Student: The target is a DUF124 domain-containing protein from Penicillium, possibly just one domain of it: MPQGTGTLTSDKGRVLGQFEVEGAQYIFVGNLTGFGQSFSIPNADVTYDAADQLHKESEGFEELPMEKDQIELRLKNGVAITGGFDMPFSDSEVKKGTIVGGGGKWLKL

The starting binder is this nanobody: QVQLVESGGGLVQAEGSLRLSCLVSGDTISNRVMGWYRQAPGKQREFVARIGSNGYTNYADSVRGRFTISKDNSKKTLYLQMGSLQPEDTAVYYCRLVSAQYYWGQGTQVTVSS

Modelled complex:
């Protein structure tokens, strides 16, 4: 199955994810640009074609609009991390036109 | 080849209800991340609802409590049950399937008259 499940958090743009993928634990470590507020995603999904896309070399995110209720982080190699915030942001916390970028890499435990 | 076809849109009076469907061909939808987005004329496409691979759901604040996302894996169909519709819900509604490729439907028009 080309899906993994786990959690994703951001501490002021420092991103940490922990996912179960095909019976193994993977850690995602990265950063966000364009949006520096902290958040938590208790039910996150990682979508991929092949598990070797979850590799230790850094990949950039596609730049996407920031949304108040959920996030999609799409790595340029096609891996996507998605989920809804445990506490959605208000209109004042997410300015119209905010574009999120950055990147990260994977560690298989 | 994955295709997404939305249906169930139409014209409805305020406070009315509609159920949108999105039929997926060329792939299964079991354990897929799927969602609904909408776009009103002259506005950016906006998030409406998602359903995660484990069935967990999330909603935009503007529709929470009024809309329900669900899916039927055997029918390869995603649903959006829309209740208490308001003129501000008028938009083209798009189905989305998250994968390594971008998959969007062609959209279905929902028009809510006052």
């Amino acid at each position: 199955m080309p899906q993994g499940t786990g959690t994703l958090t951001s501490d002021k743009g420092r991103v940490l994810g922990q996912f179960e993928v095909e019976g193994a634990q993977y850690i995602f470590v990265g950063n966000l640009t364009g949006f520096g507020q902290s958040f938590s995603i208790p039910n996150a999904d990682v979508t991929y074609d092949a598990a070797d896309q979850l590799h230790k070399e850094s990949e950039g995110f596609e730049e996407l609009p920031m949304e108040k209720d959920q996030i999609e982080l799409r790595l340029k190699n096609g891996v996507a991390i998605t989920g809804g915030f445990d506490m959605p942001f208000s209109d004042s916390e997410v300015k119209k036109g905010t574009i999120v970028g950055g990147g990260g890499k994977w560690l298989k435990l | 080849q994955v295709q997404l076809v939305e249906s169930g849109g139409g014209l409805v009076q305020a406070e009315g209800s509609l159920r949108l469907s999105c039929l997926v061909s060329g792939d299964t939808i079991s354990n897929r991340v799927m969602g609904w987005y909408r776009q009103a004329p002259g506005k950016q496409r906006e998030f409406v609802a998602r359903i995660g691979s484990n069935g967990y759901t999330n909603y935009a604040d503007s529709v929470r409590g009024r809309f329900t996302i669900s899916k039927d894996n055997s029918k390869k169909t995603l649903y959006l049950q829309m209740g208490s519709l308001q003129p501000e819900d008028t938009a083209v509604y798009y189905c989305r399937l998250v994968s390594a490729q971008y998959y969007w439907g062609q959209g279905t028009q929902v028009t809510v008259s006052s």

Where does it sit on the target?

Tutor: Across a set of strands bearing target Gln3, Asp45, Gln70, Glu72, Arg74 and Thr82, with loop residues such as Met1, Asn43 and Asp69 alongside. Numbering runs sequentially along each chain, not by an antibody scheme. All structures and binding outcomes here are predictions, with no measurements behind them. Each mutant is compared with the reference, meaning the best design so far.

Student: Is the R50Y, Y56L mutant expected to keep, gain or lose binding?

Tutor: It is likely to lose a great deal. In the binder's CDR2, Arg50 forms a salt bridge with target Asp45, hydrogen-bonds to Thr82 and lies against Gln70 and Gly83, while binder Tyr56 rests on target Asn43. The mutant has no reliable placement. Losing the positive charge may matter, but the swaps act together.

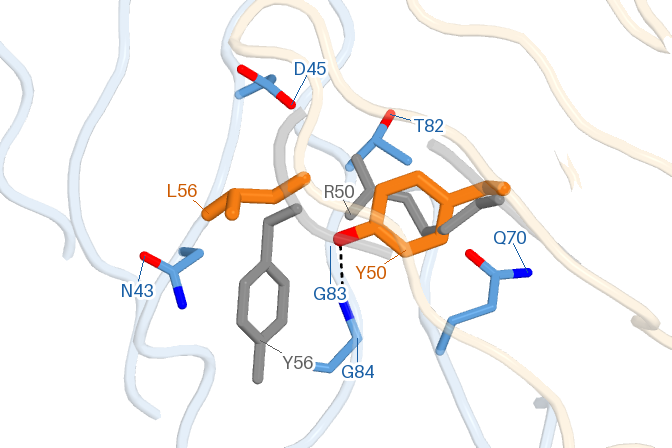
R50Y and Y56L near target Asn43, Asp45 and Thr82, with old side chains gray, new ones orange and target residues blue. Here and below, any dashes link polar atoms that lie close in one sampled model; the text counts only contacts that most of the models share.

Student: Does V98T with A100R bind more strongly than the reference?

Tutor: No, it is predicted to be far weaker. In CDR3, Val98 touches target Thr82, and the Ala100 backbone hydrogen-bonds to target Arg74. No convincing complex forms, perhaps because threonine adds polarity or the new arginine repels Arg74.

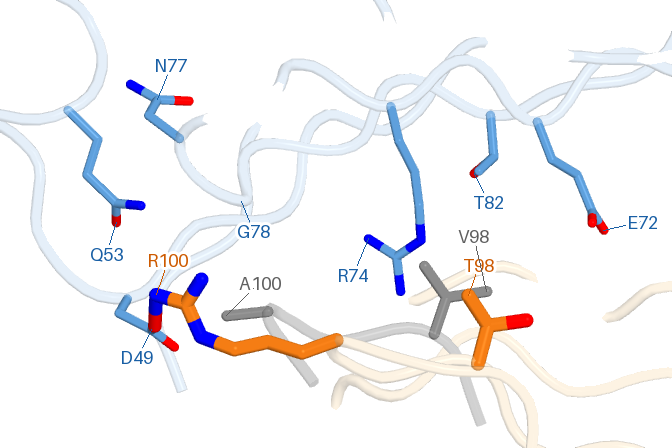
V98T and A100R near target Asp49, Arg74 and Thr82.

Student: Does V33G damage the interface?

Tutor: Yes, binding likely suffers badly. Val33 in CDR1 sits against target Asp45. Glycine removes that side chain and loosens the backbone, either of which could explain why the mutant finds no settled position.

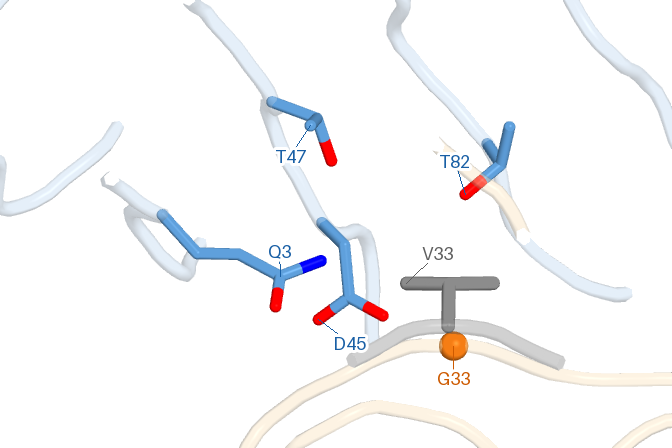
V33G near target Asp45 and Thr47.

Student: Suppose V33I and Y102D are introduced. What happens?

Tutor: Binding is expected to weaken sharply. Tyr102 in CDR3 hydrogen-bonds to target Glu62 and leans on Arg74. Aspartate lacks the ring and might repel Glu62, while isoleucine might crowd target Asp45, but there is no dependable structure to check.

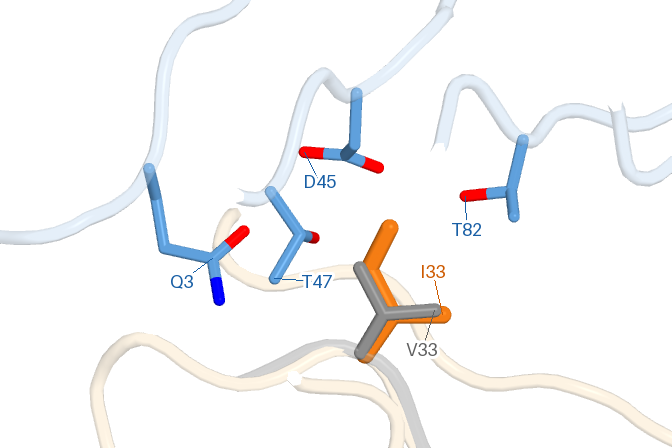
V33I laid onto the reference pose, near target Asp45 and Thr47.

Student: Should Y59F keep, gain or lose binding?

Tutor: It likely keeps it. Binder Tyr59 only grazes target Asp69, as does phenylalanine, so the hydroxyl seems dispensable. The starting design remains the reference.

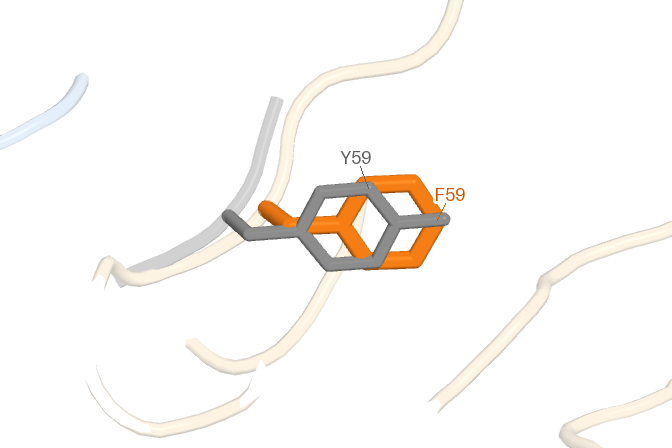
Y59F, with no target residue close enough to draw.

Student: Is the R32Y, Y102W mutant a stronger binder?

Tutor: No, it is modelled as much weaker. Binder Arg32 only brushes target Pro2 and Gln3, whereas tyrosine lies against Met1 and hydrogen-bonds to its backbone. Binder Trp102 stays on target Arg74 but lacks the bond to Glu62. These mixed changes don't explain so large a drop.

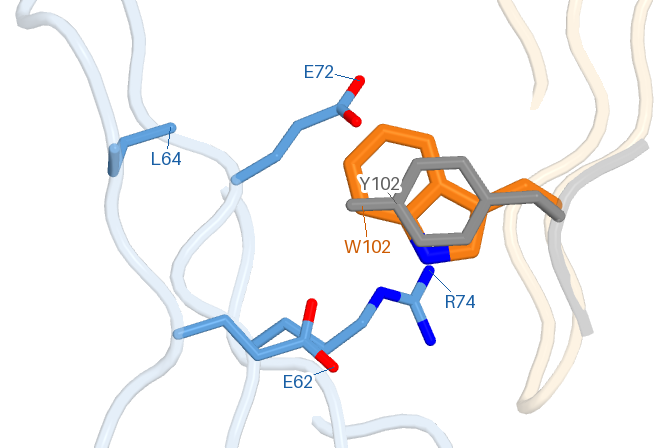
Y102W near target Glu62, Leu64 and Arg74.

Student: Do V98R and S99M harm the interface?

Tutor: Yes, predicted binding suffers severely, leaving no clear pose. Binder Ser99 holds target Arg74 through its backbone, which methionine could in principle do too. Arginine may fit poorly where binder Val98 meets target Thr82, though neither swap is isolated.

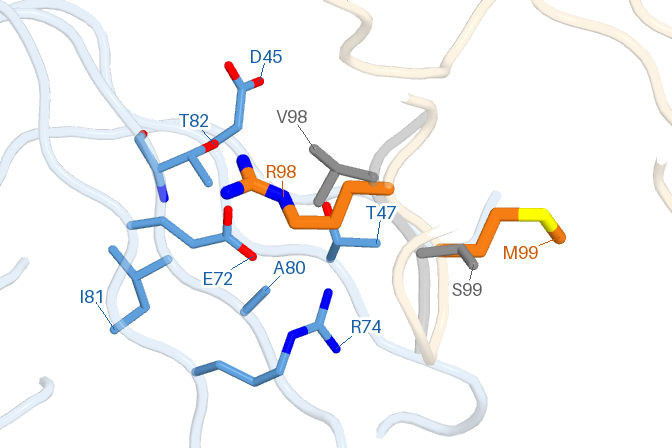
V98R and S99M laid onto the reference pose, near target Arg74 and Thr82.

Student: What if V33I comes with Y102E?

Tutor: Computed binding falls steeply, and the placement is again uncertain. Glutamate reaches farther than aspartate but still offers target Arg74 no ring. Both acidic mutants also carry V33I, so the acid alone cannot be blamed.

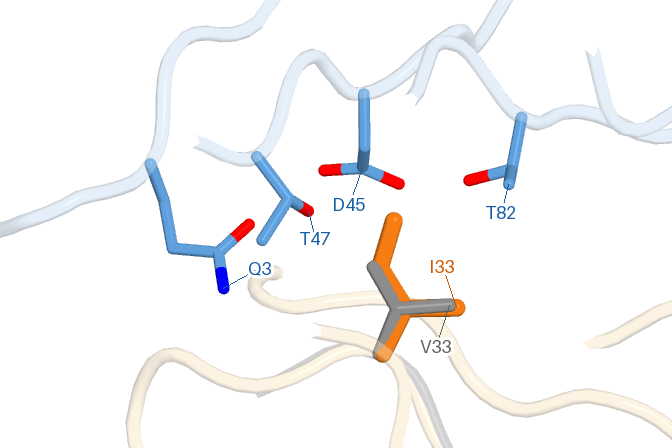
V33I overlaid on the reference pose, near target Asp45 and Thr82.

Student: Is R50N expected to keep, gain or lose binding?

Tutor: To lose it, by a wide margin. The short, neutral asparagine merely skims target Gln70, giving up the Asp45 salt bridge, the Thr82 hydrogen bond and the Gly83 contact. This single swap suggests that arginine's reach and charge matter.

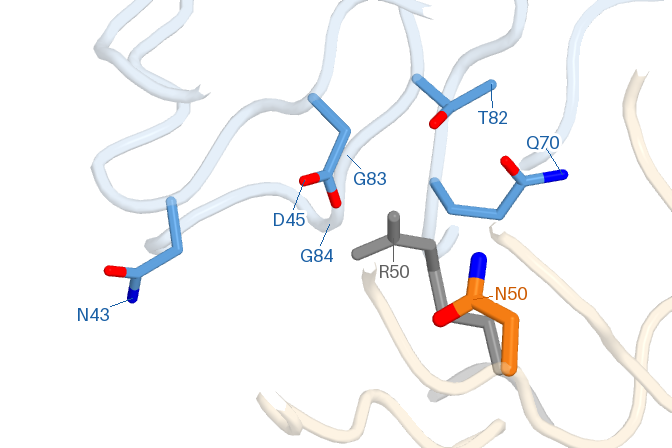
R50N near target Asp45, Gln70 and Thr82.

Student: Is R32G stronger than the reference?

Tutor: No, far weaker in the prediction. The light touch on target Pro2 disappears, leaving only one on Gln3. Elsewhere, binder Ala100 gains contact with target Asp49, and binder Tyr102 loses its bond to target Glu62. Glycine may unsettle CDR1, since the local change seems too small to explain this.

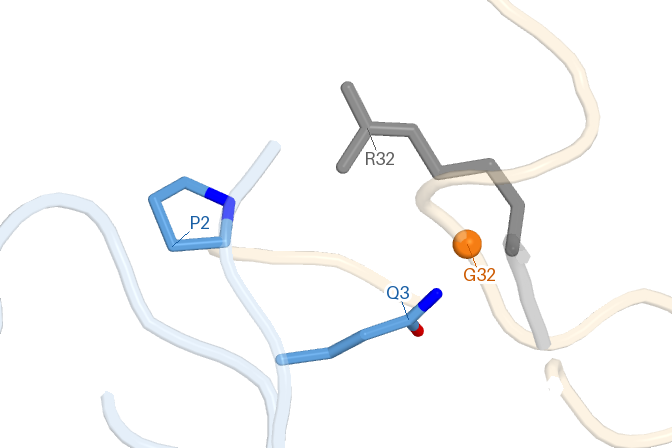
R32G near target Pro2 and Gln3.

Student: Would R50I with Y56S damage the interface?

Tutor: Yes, binding likely suffers greatly, with no trustworthy complex. Isoleucine cannot replace arginine's polar bonds to target Asp45 and Thr82, and serine offers target Asn43 much less surface than tyrosine. Both may contribute.

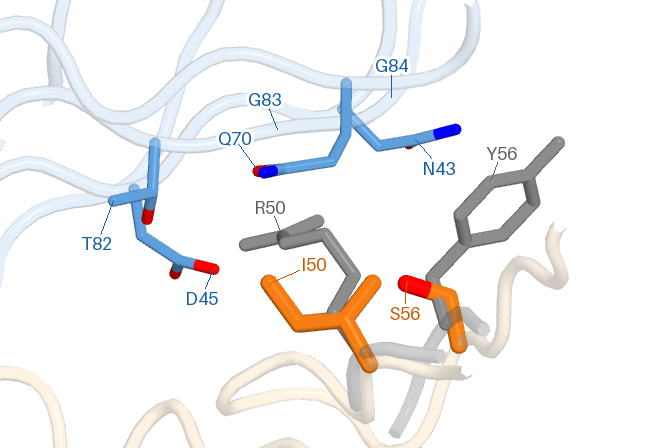
R50I and Y56S near target Asn43, Asp45 and Thr82.

Student: Suppose the binder takes N54S and V98L. What follows?

Tutor: Binding is predicted to weaken a great deal. Binder Asn54 has no consistent partner, while leucine lengthens the side chain facing target Thr82. Crowding is plausible, but the pose is unresolved, and an effect on CDR2's shape is possible too.

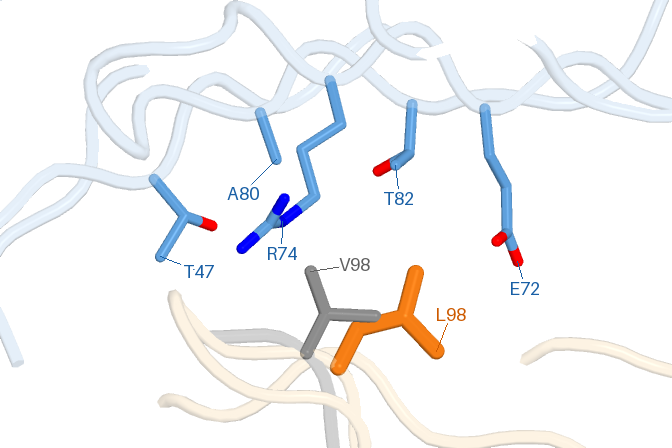
V98L near target Glu72, Ala80 and Thr82.

Student: Does Y56R with V98F keep, gain or lose binding?

Tutor: It likely loses heavily. The ring on target Asn43 becomes a flexible cation, and the compact valine on target Thr82 becomes a bulky ring. Either could disturb the fit, and no credible pose emerges to distinguish them.

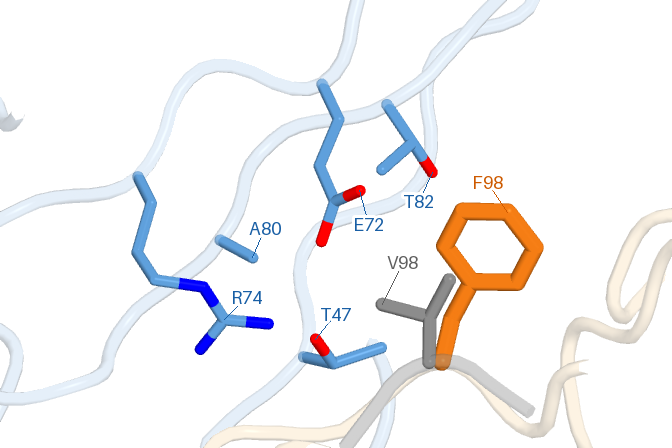
V98F near target Glu72, Arg74 and Thr82.

Student: Is the A100S, Y102W mutant stronger than the reference?

Tutor: Yes, it is predicted to be stronger and becomes the reference. Binder Ser100 keeps the backbone bond to target Arg74, adds a hydrogen bond to Asp49 and nestles against Gly78. Binder Trp102 gives up the bond to target Glu62 but covers Leu64 as well as Arg74. A small hydroxyl suits a nearby carboxylate, and a broad ring suits leucine. Still, neither swap is tested alone, and Y102W fares poorly alongside R32Y.

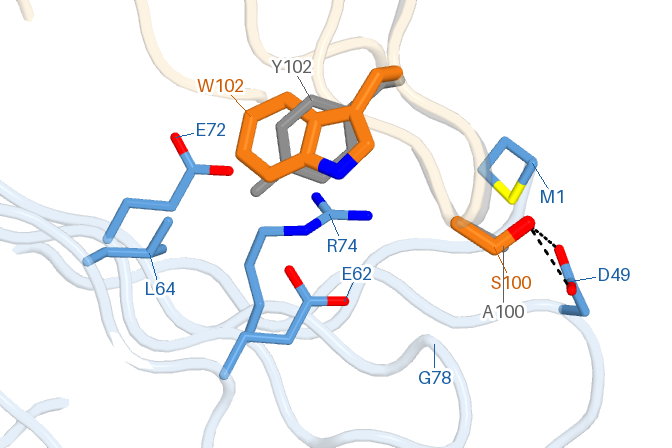
A100S and Y102W near target Asp49, Leu64, Arg74 and Gly78.

Student: With those swaps carried forward, does R50Y damage the interface?

Tutor: Yes, binding likely suffers badly. Tyrosine retains target Gly83 and bonds to the Gly84 backbone, but loses the links to Asp45 and Thr82. Other contacts shift too: binder Val33 gains target Thr82 as binder Val98 leaves it. The new contacts apparently cannot make up for arginine's.

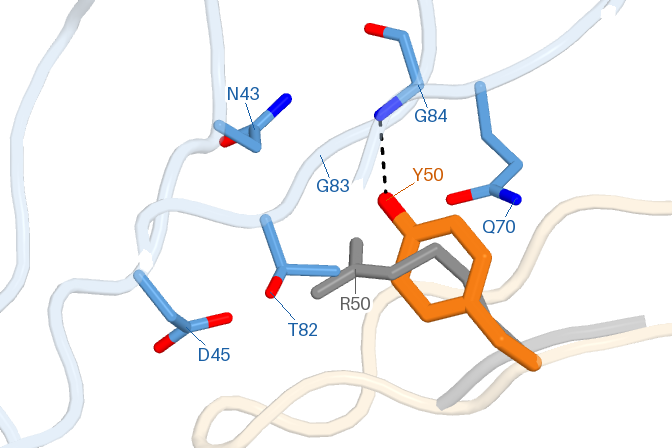
R50Y near target Asp45, Thr82, Gly83 and Gly84.

Student: What would D27L with G52L do?

Tutor: Binding would be expected to weaken greatly, with no well-defined complex. Binder Asp27 and Gly52 make only glancing contact with target Met1 and Asp45, respectively. There may be no room for leucine at 52, but those faint contacts don't settle the cause.

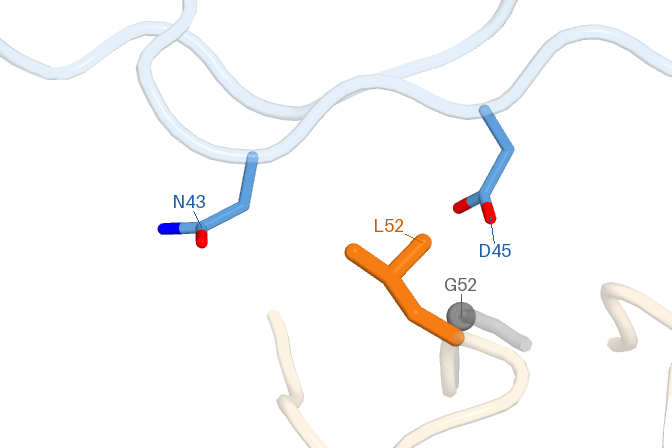
G52L laid onto the reference pose, near target Asn43 and Asp45.

Student: Is R32W expected to keep, gain or lose binding?

Tutor: It likely gains, and the swap joins the reference. Beforehand, binder Arg32 lies against target Met1 and bonds to its backbone. Tryptophan drops that bond but keeps the packing, and binder Leu97 now meets Met1 too. A small hydrophobic cluster around the methionine may be the benefit. Tyrosine also reaches Met1 in its poorly performing double mutant, so that contact is no guarantee.

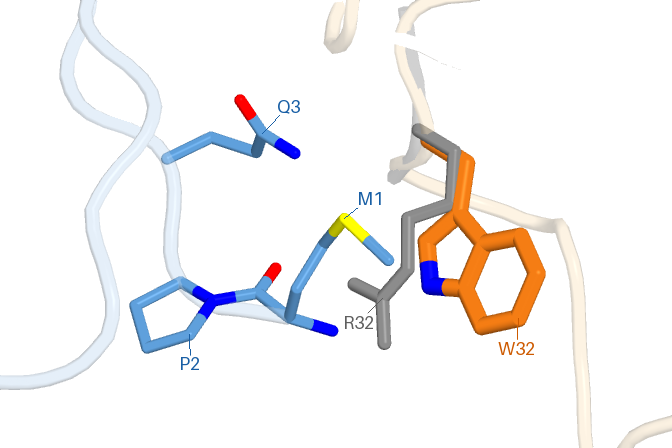
R32W near target Met1, Pro2 and Gln3.

Student: Is Y56R stronger than this reference?

Tutor: No, it is predicted to be weaker. Arginine still rests on target Asn43, but nearby binder Asn58 loses both its packing and its hydrogen bond with target Gly84. The tyrosine ring may help position this stretch of CDR2.

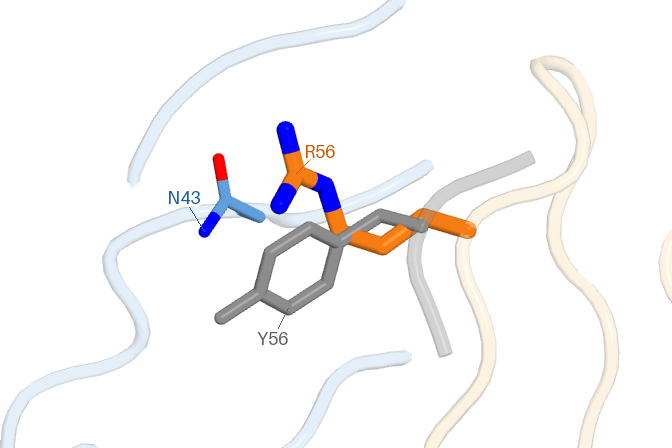
Y56R beside target Asn43.

Student: Does N31E hurt the interface?

Tutor: Yes, binding likely suffers. Binder Asn31 hydrogen-bonds to the backbone of target Met1, whereas glutamate only grazes Gln3. Asparagine's amide can donate a hydrogen bond and a carboxylate cannot, which may explain the loss.

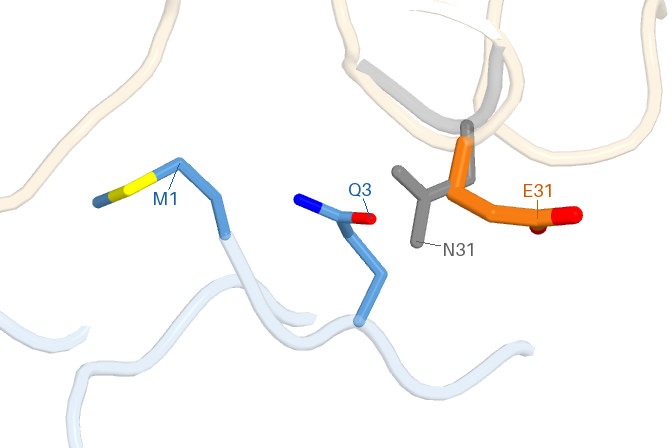
N31E near target Met1 and Gln3.

Student: Which design comes out best overall?

Tutor: The one carrying R32W, A100S and Y102W, predicted to bind far better than the start: QVQLVESGGGLVQAEGSLRLSCLVSGDTISNWVMGWYRQAPGKQREFVARIGSNGYTNYADSVRGRFTISKDNSKKTLYLQMGSLQPEDTAVYYCRLVSSQWYWGQGTQVTVSS

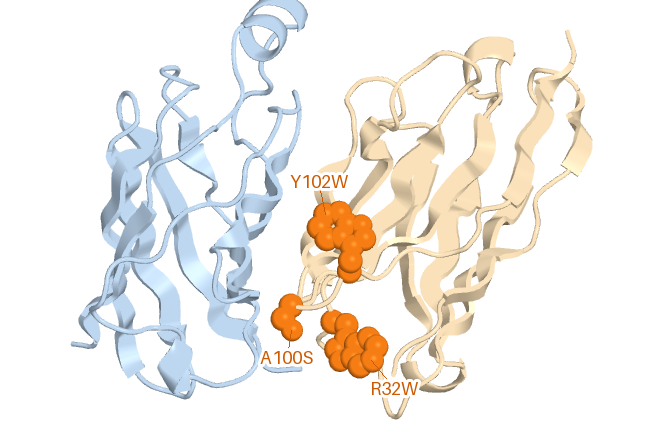
The final complex, with the target pale blue, the binder pale orange and the R32W, A100S and Y102W side chains as orange spheres.

Student: So what does this target want from a binder?

Tutor: At the centre, the predictions favor binder Arg50 against target Gln70, Thr82 and Gly83. Every mutant replacing it fares far worse, although its salt bridge to Asp45 is absent from the final model, so shape may matter alongside charge. They also favor compact valines at binder 33 and 98, facing target Asp45 and Thr82, though 98 is only ever changed with another position. Binder Tyr56 suits target Asn43. Binder Tyr37, Ser53 and Arg96 make polar links to target Gln70, Asp45 and Glu72, but no swap tests them.

Around the edges, the models prefer binder Asn31 and Trp32 at target Met1, and Ser100 together with Trp102, offering a small hydroxyl to target Asp49 and a broad ring to Arg74. They argue against glycine at binder 32 or 33, glutamate at 31 and arginine at 56 and, less certainly, against extra bulk at 33, 52 or 98 and acids at 102.